# Designing a minibinder for an AcrR family regulator

The target is an AcrR family transcriptional regulator from Streptosporangium saharense, possibly represented here by a single domain.

Target sequence: MITEEKRAQRRAHIADTAMRLFAERGFDAVTVNEVAEAAGVVKATLFGYFPTKESLVLHVLDDDLARVVAERVPGQTPLRALREHYHGAVAEPAGSYVPELRAMVRVIQRSPALVAGVSRFRGEQAEALVKALVEAGEPDGIRVRLMAAHIVTAVSTVQETFFQRLTDGMTPLAAGRLVGGDLDLAFDLLERAFGEFSEFGGDER

The starting design is a helical minibinder of 81 residues.

Starting sequence: DQEKVYAFLKMVWGRILSLARAFDRAGGHDEEFKEKLKKSVKELKKLLRDLRKNVKLDEKAERLFESIMEDLDEFEEELNS

A model of the two together, with the target as the first chain:
Amino acid sequence: MITEEKRAQRRAHIADTAMRLFAERGFDAVTVNEVAEAAGVVKATLFGYFPTKESLVLHVLDDDLARVVAERVPGQTPLRALREHYHGAVAEPAGSYVPELRAMVRVIQRSPALVAGVSRFRGEQAEALVKALVEAGEPDGIRVRLMAAHIVTAVSTVQETFFQRLTDGMTPLAAGRLVGGDLDLAFDLLERAFGEFSEFGGDER
Amino acid sequence: DQEKVYAFLKMVWGRILSLARAFDRAGGHDEEFKEKLKKSVKELKKLLRDLRKNVKLDEKAERLFESIMEDLDEFEEELNS
């Protein structure tokens, strides 16, 4: 029986192996079979961890917004919970992954399949977030769909800006000092549009 | 027990970032606050050196340690300017 810790280690090993091959040869030139062989697993095991070839790269964008909303503390609004989650995430020490981040950005930018995959991934995040927001009490309609789409876009924009700063050579501390302000701006805008002071949700006319 | 090492380094990083953002919010005008920040930076550097002395770091922990130390050195220079 494999423990959660050993599963996480194995998942990380497969992802690291894949990125090494993709950085060397490009995403399109490396097959899933080659990744499995290099990682020392069978193909079925690899797909158990990463459902698609693209997920071997795009898993780094995996952020379960729906779970953050669902598991929020009683009395906390969804926007508050998400704001706190992302401020916690920016405390993560970027210095541990800057070289890997630079390689990942290059791999993605050189692959049309991966670029398209980013868009599909964001769409899936928005769909999951709609369901979580409705379960959290938001009326099911166009407003919650707009809310989810704007949340995903705002967070993605902040994240991409942070990654770009690091890959452009900014130090982890300097980038970290900026991203907190970027998150505050993003969530201030989201609160204005969709929060309790929003005029768009309270107008019966 | 590299997971505990990584957790400690993450905690140190979180404190450094918090101190730097507090400095940014203060606008750099409070010399007493600046001196408190200098002391905090020195304490964090000591904690990191003690960790290195007492614990073996794997490759990831080593990279993170060096990155954190470089960031601390740069912030300390900023505080002394």

The site centers on two stretches of the target. One runs from A91 to E100 and includes the loop residues E92 and P93. The other runs from T171 into a helix bearing P172, L173, G176 and R177. The binder faces them with its first and third helices.

All structures and outcomes here come from computer prediction and may differ from real binding. Each candidate is compared with the baseline, the best design so far. Mutations always refer to the binder.

## A20Q

A20, in the first helix, packs against the target's R177. Put simply, replacing it with glutamine is predicted to make the binder stick far less tightly. No reliable bound arrangement emerges, so the new contacts are unknown. The space beside R177 may be too tight for a longer, polar side chain. The starting design remains the baseline.

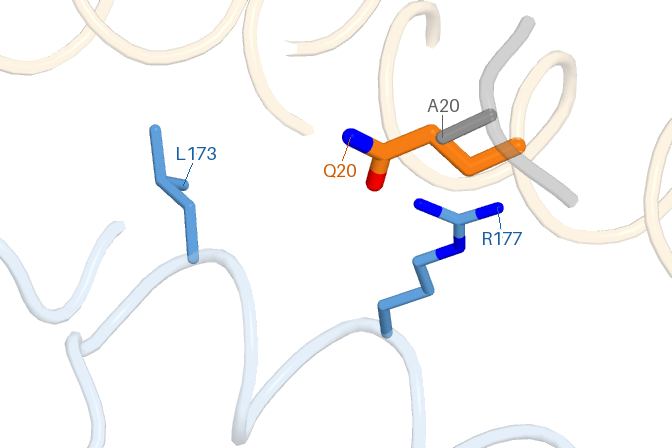
A20Q near target L173 and R177, with the old side chain in gray, the new one in orange and target residues in blue. These views use one predicted model apiece and draw its polar contacts as dashes; the text follows the consensus of the predictions, so the two can differ.

## L17H

One turn away, L17 rests on the target's G176 and R177. Our model suggests that histidine here greatly hinders recognition, and it cannot place the binder with confidence. Glycine leaves a helix surface open for a neighbor to cover, a role that probably suits leucine better than a polar ring. L17 stays.

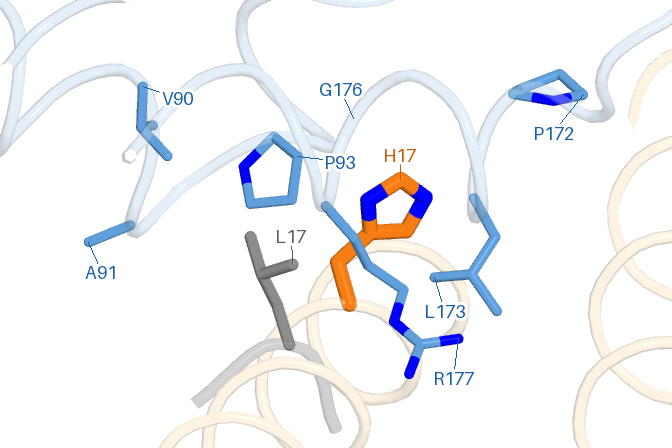
L17H with target V90, A91, P93, P172, L173, G176 and R177.

## K10E

K10, also in the first helix, forms a salt bridge with the target's E92 and packs on P93. Predicted affinity after K10E stands below that of the baseline. The binder shifts: E10 lies against G95, R21 reaches target V90, and L64 and S67 lose packing around P93, G95 and S96. Reversing the charge likely turns attraction to E92 into repulsion. K10 is retained.

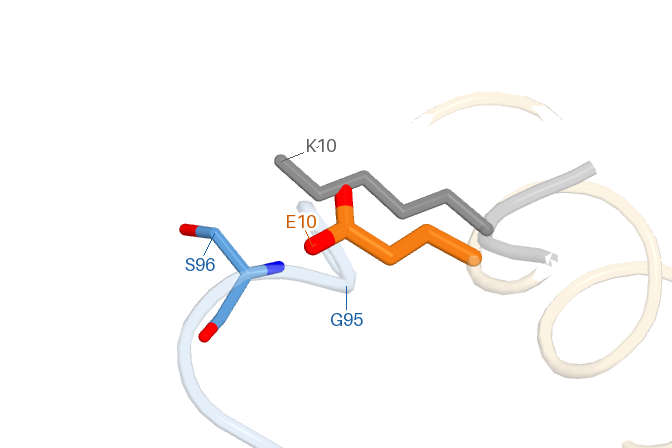
K10E with target G95 and S96, the old binder superimposed on the new pose.

## W13V

W13 projects from the first helix onto the target's A91, E92, P93, P172 and L173, and hydrogen bonds to the A91 backbone. With valine in its place, the binder is expected to hold on much more weakly. No dependable pose is found. A small branched side chain presumably cannot span both stretches of the site as the indole ring does, so W13 stays.

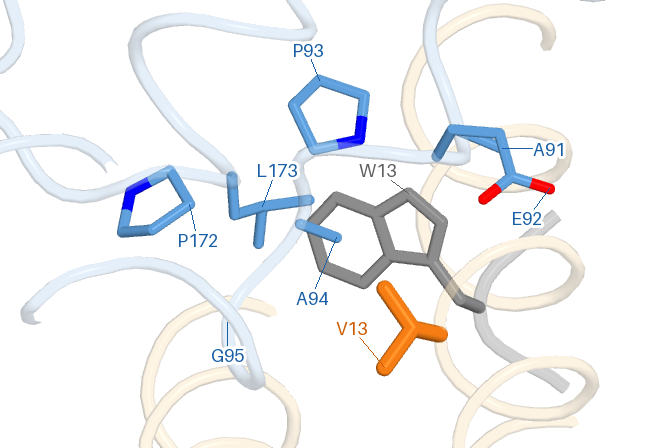
W13V with target A91, E92, P93, A94, G95, P172 and L173.

## G14V

The neighboring G14 only grazes the target's A91. The model suggests that G14V enhances recognition. Valine also just brushes A91, so the contacts do not explain the gain. Replacing a flexible glycine might steady the first helix. This candidate becomes the baseline.

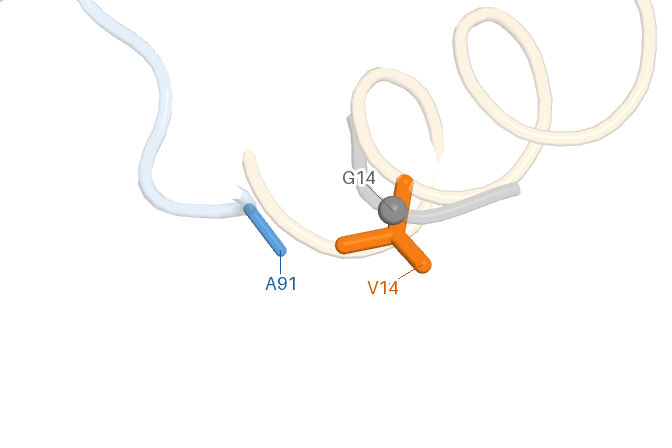
G14V beside target A91.

## D71N

In the new baseline, D71 of the third helix hydrogen bonds to the target's T171 and the backbone of L173, and packs on L173. Computed affinity after D71N is about level with the baseline. Asparagine keeps these contacts, although W13 loses its hydrogen bond to A91. An amide can also accept hydrogen bonds, so the negative charge seems dispensable. The mutation is not carried forward.

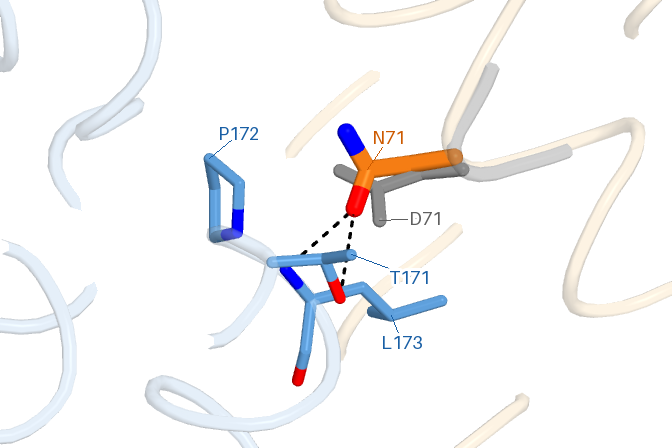
D71N with target T171, P172 and L173.

## V12I

V12, in the first helix, has no lasting contact with the target. With isoleucine here, the binder is predicted to stick about as before. I12 makes no steady contact either, so its extra carbon apparently adds nothing to the interface. The baseline keeps V12.

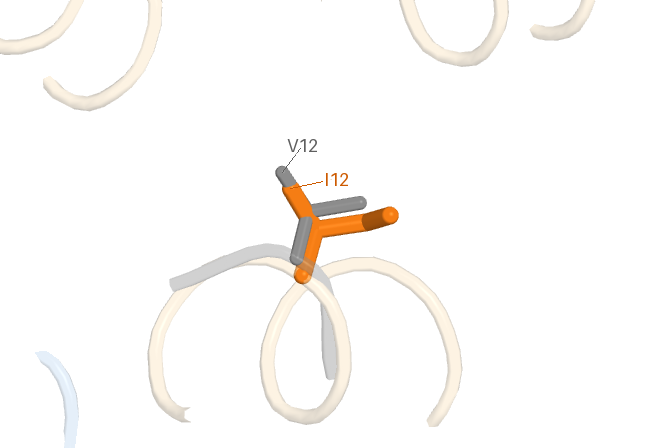
V12I, with no target residue close enough to be drawn.

## L64V

L64, in the third helix, covers the target's P93, G95 and S96. Our model suggests that L64V has little effect on recognition. Valine still meets P93 and S96 but leaves G95. Elsewhere, S67 also parts from G95, and Y6 loses its hydrogen bond to S96. This patch appears to tolerate a smaller hydrophobic residue, but with no gain, L64 stays.

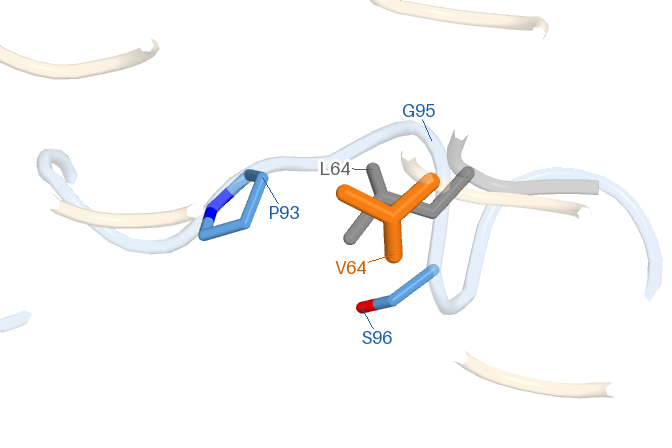
L64V with target P93, G95 and S96.

## R63K

Next door, R63 packs on the target's P99 and forms a salt bridge with E100. Predicted affinity after R63K falls below that of the baseline. Lysine makes no steady target contact, and the Y6 bond to S96 disappears. Positive charge alone seems insufficient: arginine's longer reach and broad guanidinium group may be needed to engage E100. R63 is kept.

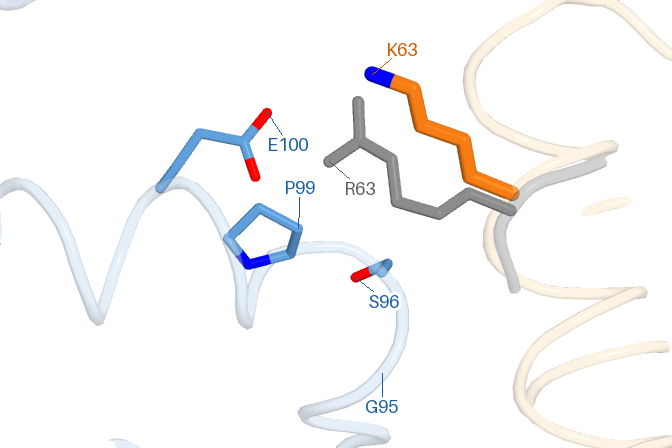
R63K with target G95, S96, P99 and E100.

## R21S

In the baseline, R21 of the first helix hydrogen bonds to the backbone of the target's G176. Put simply, R21S is expected to loosen binding greatly. Serine has no stable contact and the binder shifts. W13 gains target V98 and L64 gains P99, while the Y6 and W13 hydrogen bonds and K10's packing on P93 are lost. The long arginine probably helps hold the helix in register, and it remains.

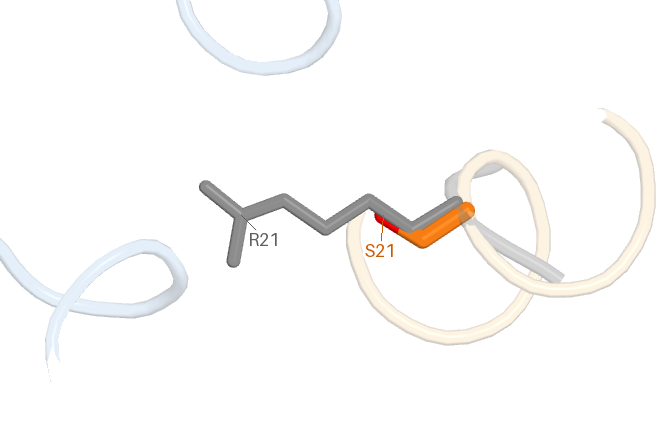
R21S, with the old binder superimposed on the new pose and no target residue close enough to be drawn.

## R63N

This candidate puts asparagine in place of R63, the partner of the target's P99 and E100. The model suggests that the change hinders recognition. Like lysine, asparagine makes no lasting contact, and Y6 again loses its bond to S96. Both substitutes are shorter than arginine and lack its guanidinium group, which supports the idea that reach and shape matter here. R63 stays.

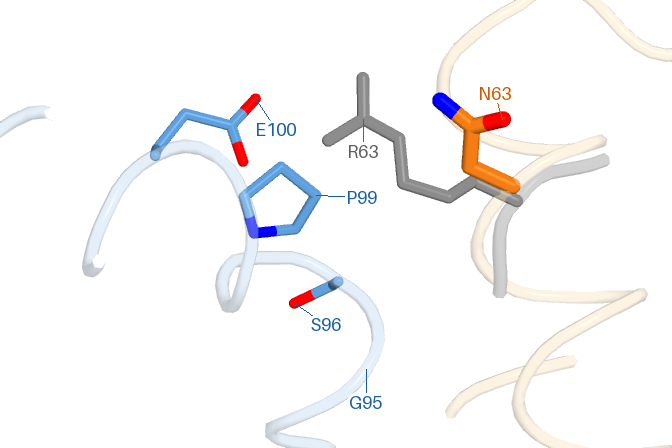
R63N with target G95, S96, P99 and E100.

## D24E

D24, in the first helix, forms a salt bridge with the target's R177. Computed affinity after D24E stands below that of the baseline. Glutamate keeps the bridge, so the contacts give no clear explanation. Its extra flexibility may make the same pairing more costly. D24 is retained.

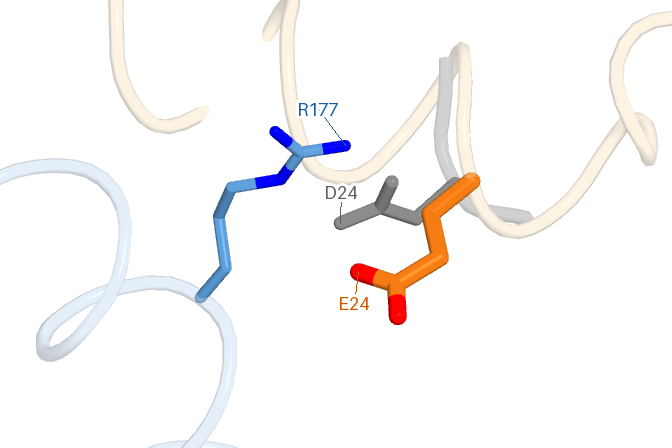
D24E beside target R177.

## W13M

In the baseline, W13 packs on the target's P93, P172 and L173 and bonds to the A91 backbone. With methionine here, the binder is predicted to stick far less tightly. M13 keeps only P93. K10 loses E92 and P93, and Y6 loses S96, while L17, R21 and R63 pick up target V90, H87 and Y97, respectively. Together with valine, this suggests that hydrophobicity cannot replace the breadth of the indole ring. W13 stays.

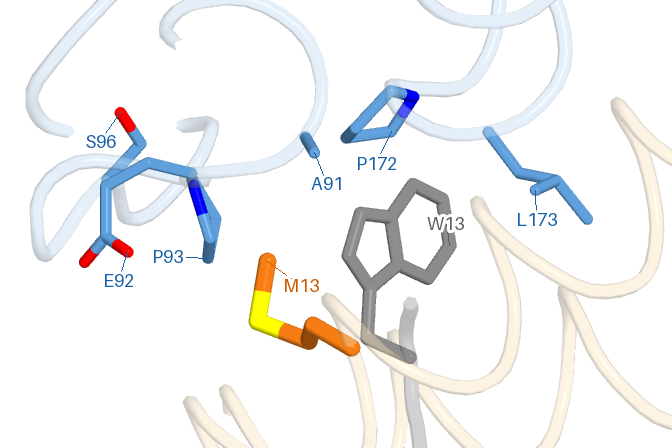
W13M with target A91, E92, P93, S96, P172 and L173.

## I16L

I16, in the first helix, packs on the target's L173. Our model suggests that I16L enhances recognition. Leucine touches the same residue and Y6 loses its bond to S96, so no added contact accounts for the gain. Leucine may fit L173 more comfortably, and it generally favors helices more than isoleucine does. The baseline now carries G14V/I16L.

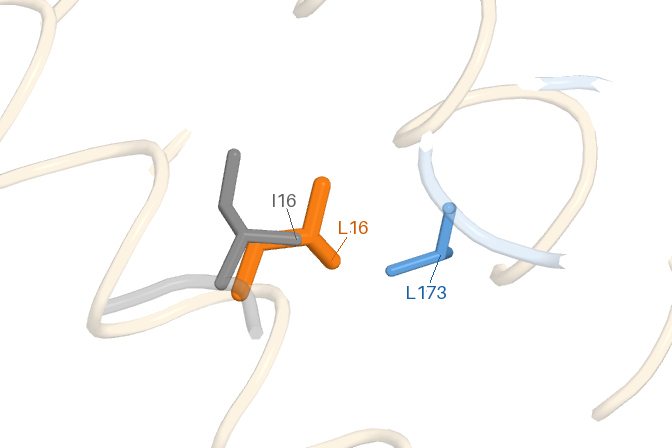
I16L beside target L173.

## D71N on the G14V/I16L baseline

Here D71 still packs on the target's L173 and hydrogen bonds to its backbone and to T171. Predicted affinity after D71N is roughly level with the baseline. Asparagine keeps its L173 contacts but loses the T171 bond, while the binder's E74 comes to rest on T171. In both backgrounds the bond to the L173 backbone survives, which may explain the tolerance. D71 is kept.

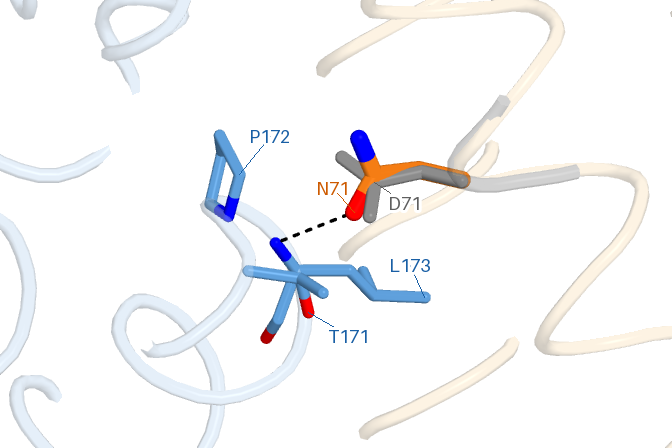
D71N in the G14V/I16L background, with target T171, P172 and L173.

## What the target wants

The best design is G14V/I16L. It is predicted to bind far better than the starting design, and its interface is modelled with confidence.

Final sequence: DQEKVYAFLKMVWVRLLSLARAFDRAGGHDEEFKEKLKKSVKELKKLLRDLRKNVKLDEKAERLFESIMEDLDEFEEELNS

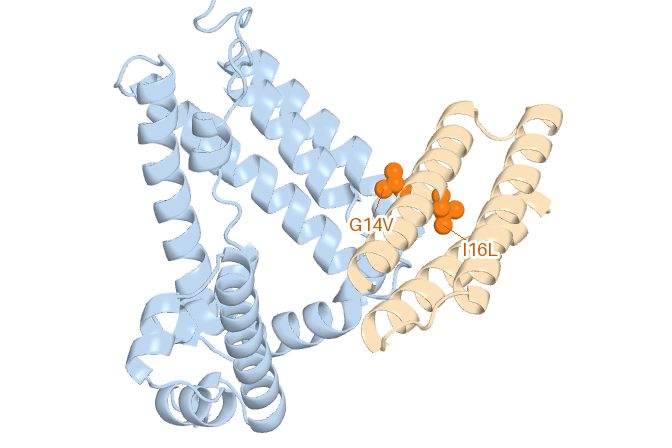
The whole final complex, with the target in pale blue, the binder in pale orange and the G14V and I16L side chains as orange spheres.

The predictions favor a hydrophobic center built on the binder's W13, whose broad ring spans the target's P93, P172 and L173. Around it, they favor leucine at 16 against L173, leucine at 17 over G176 and R177, and a small alanine at 20. Valine is preferred to glycine at 14, despite minimal contact.

Around this center, the favored polar partners are K10 for the target's E92, R63 for E100, R21 for the G176 backbone and D24 for R177. The binder's F75 and E78 also meet L173 and R177, respectively, but are untested. There is latitude for aspartate or asparagine at 71, leucine or valine at 64, and valine or isoleucine at 12, and the Y6 hydrogen bond appears dispensable.

The predictions argue against shrinking W13, placing bulky polar groups at 17 or 20, reversing the charge at 10, or shortening either interface arginine. Even swaps that preserve charge, R63K and D24E, lower predicted affinity, so this target appears to need the right length and shape as well as the right charge.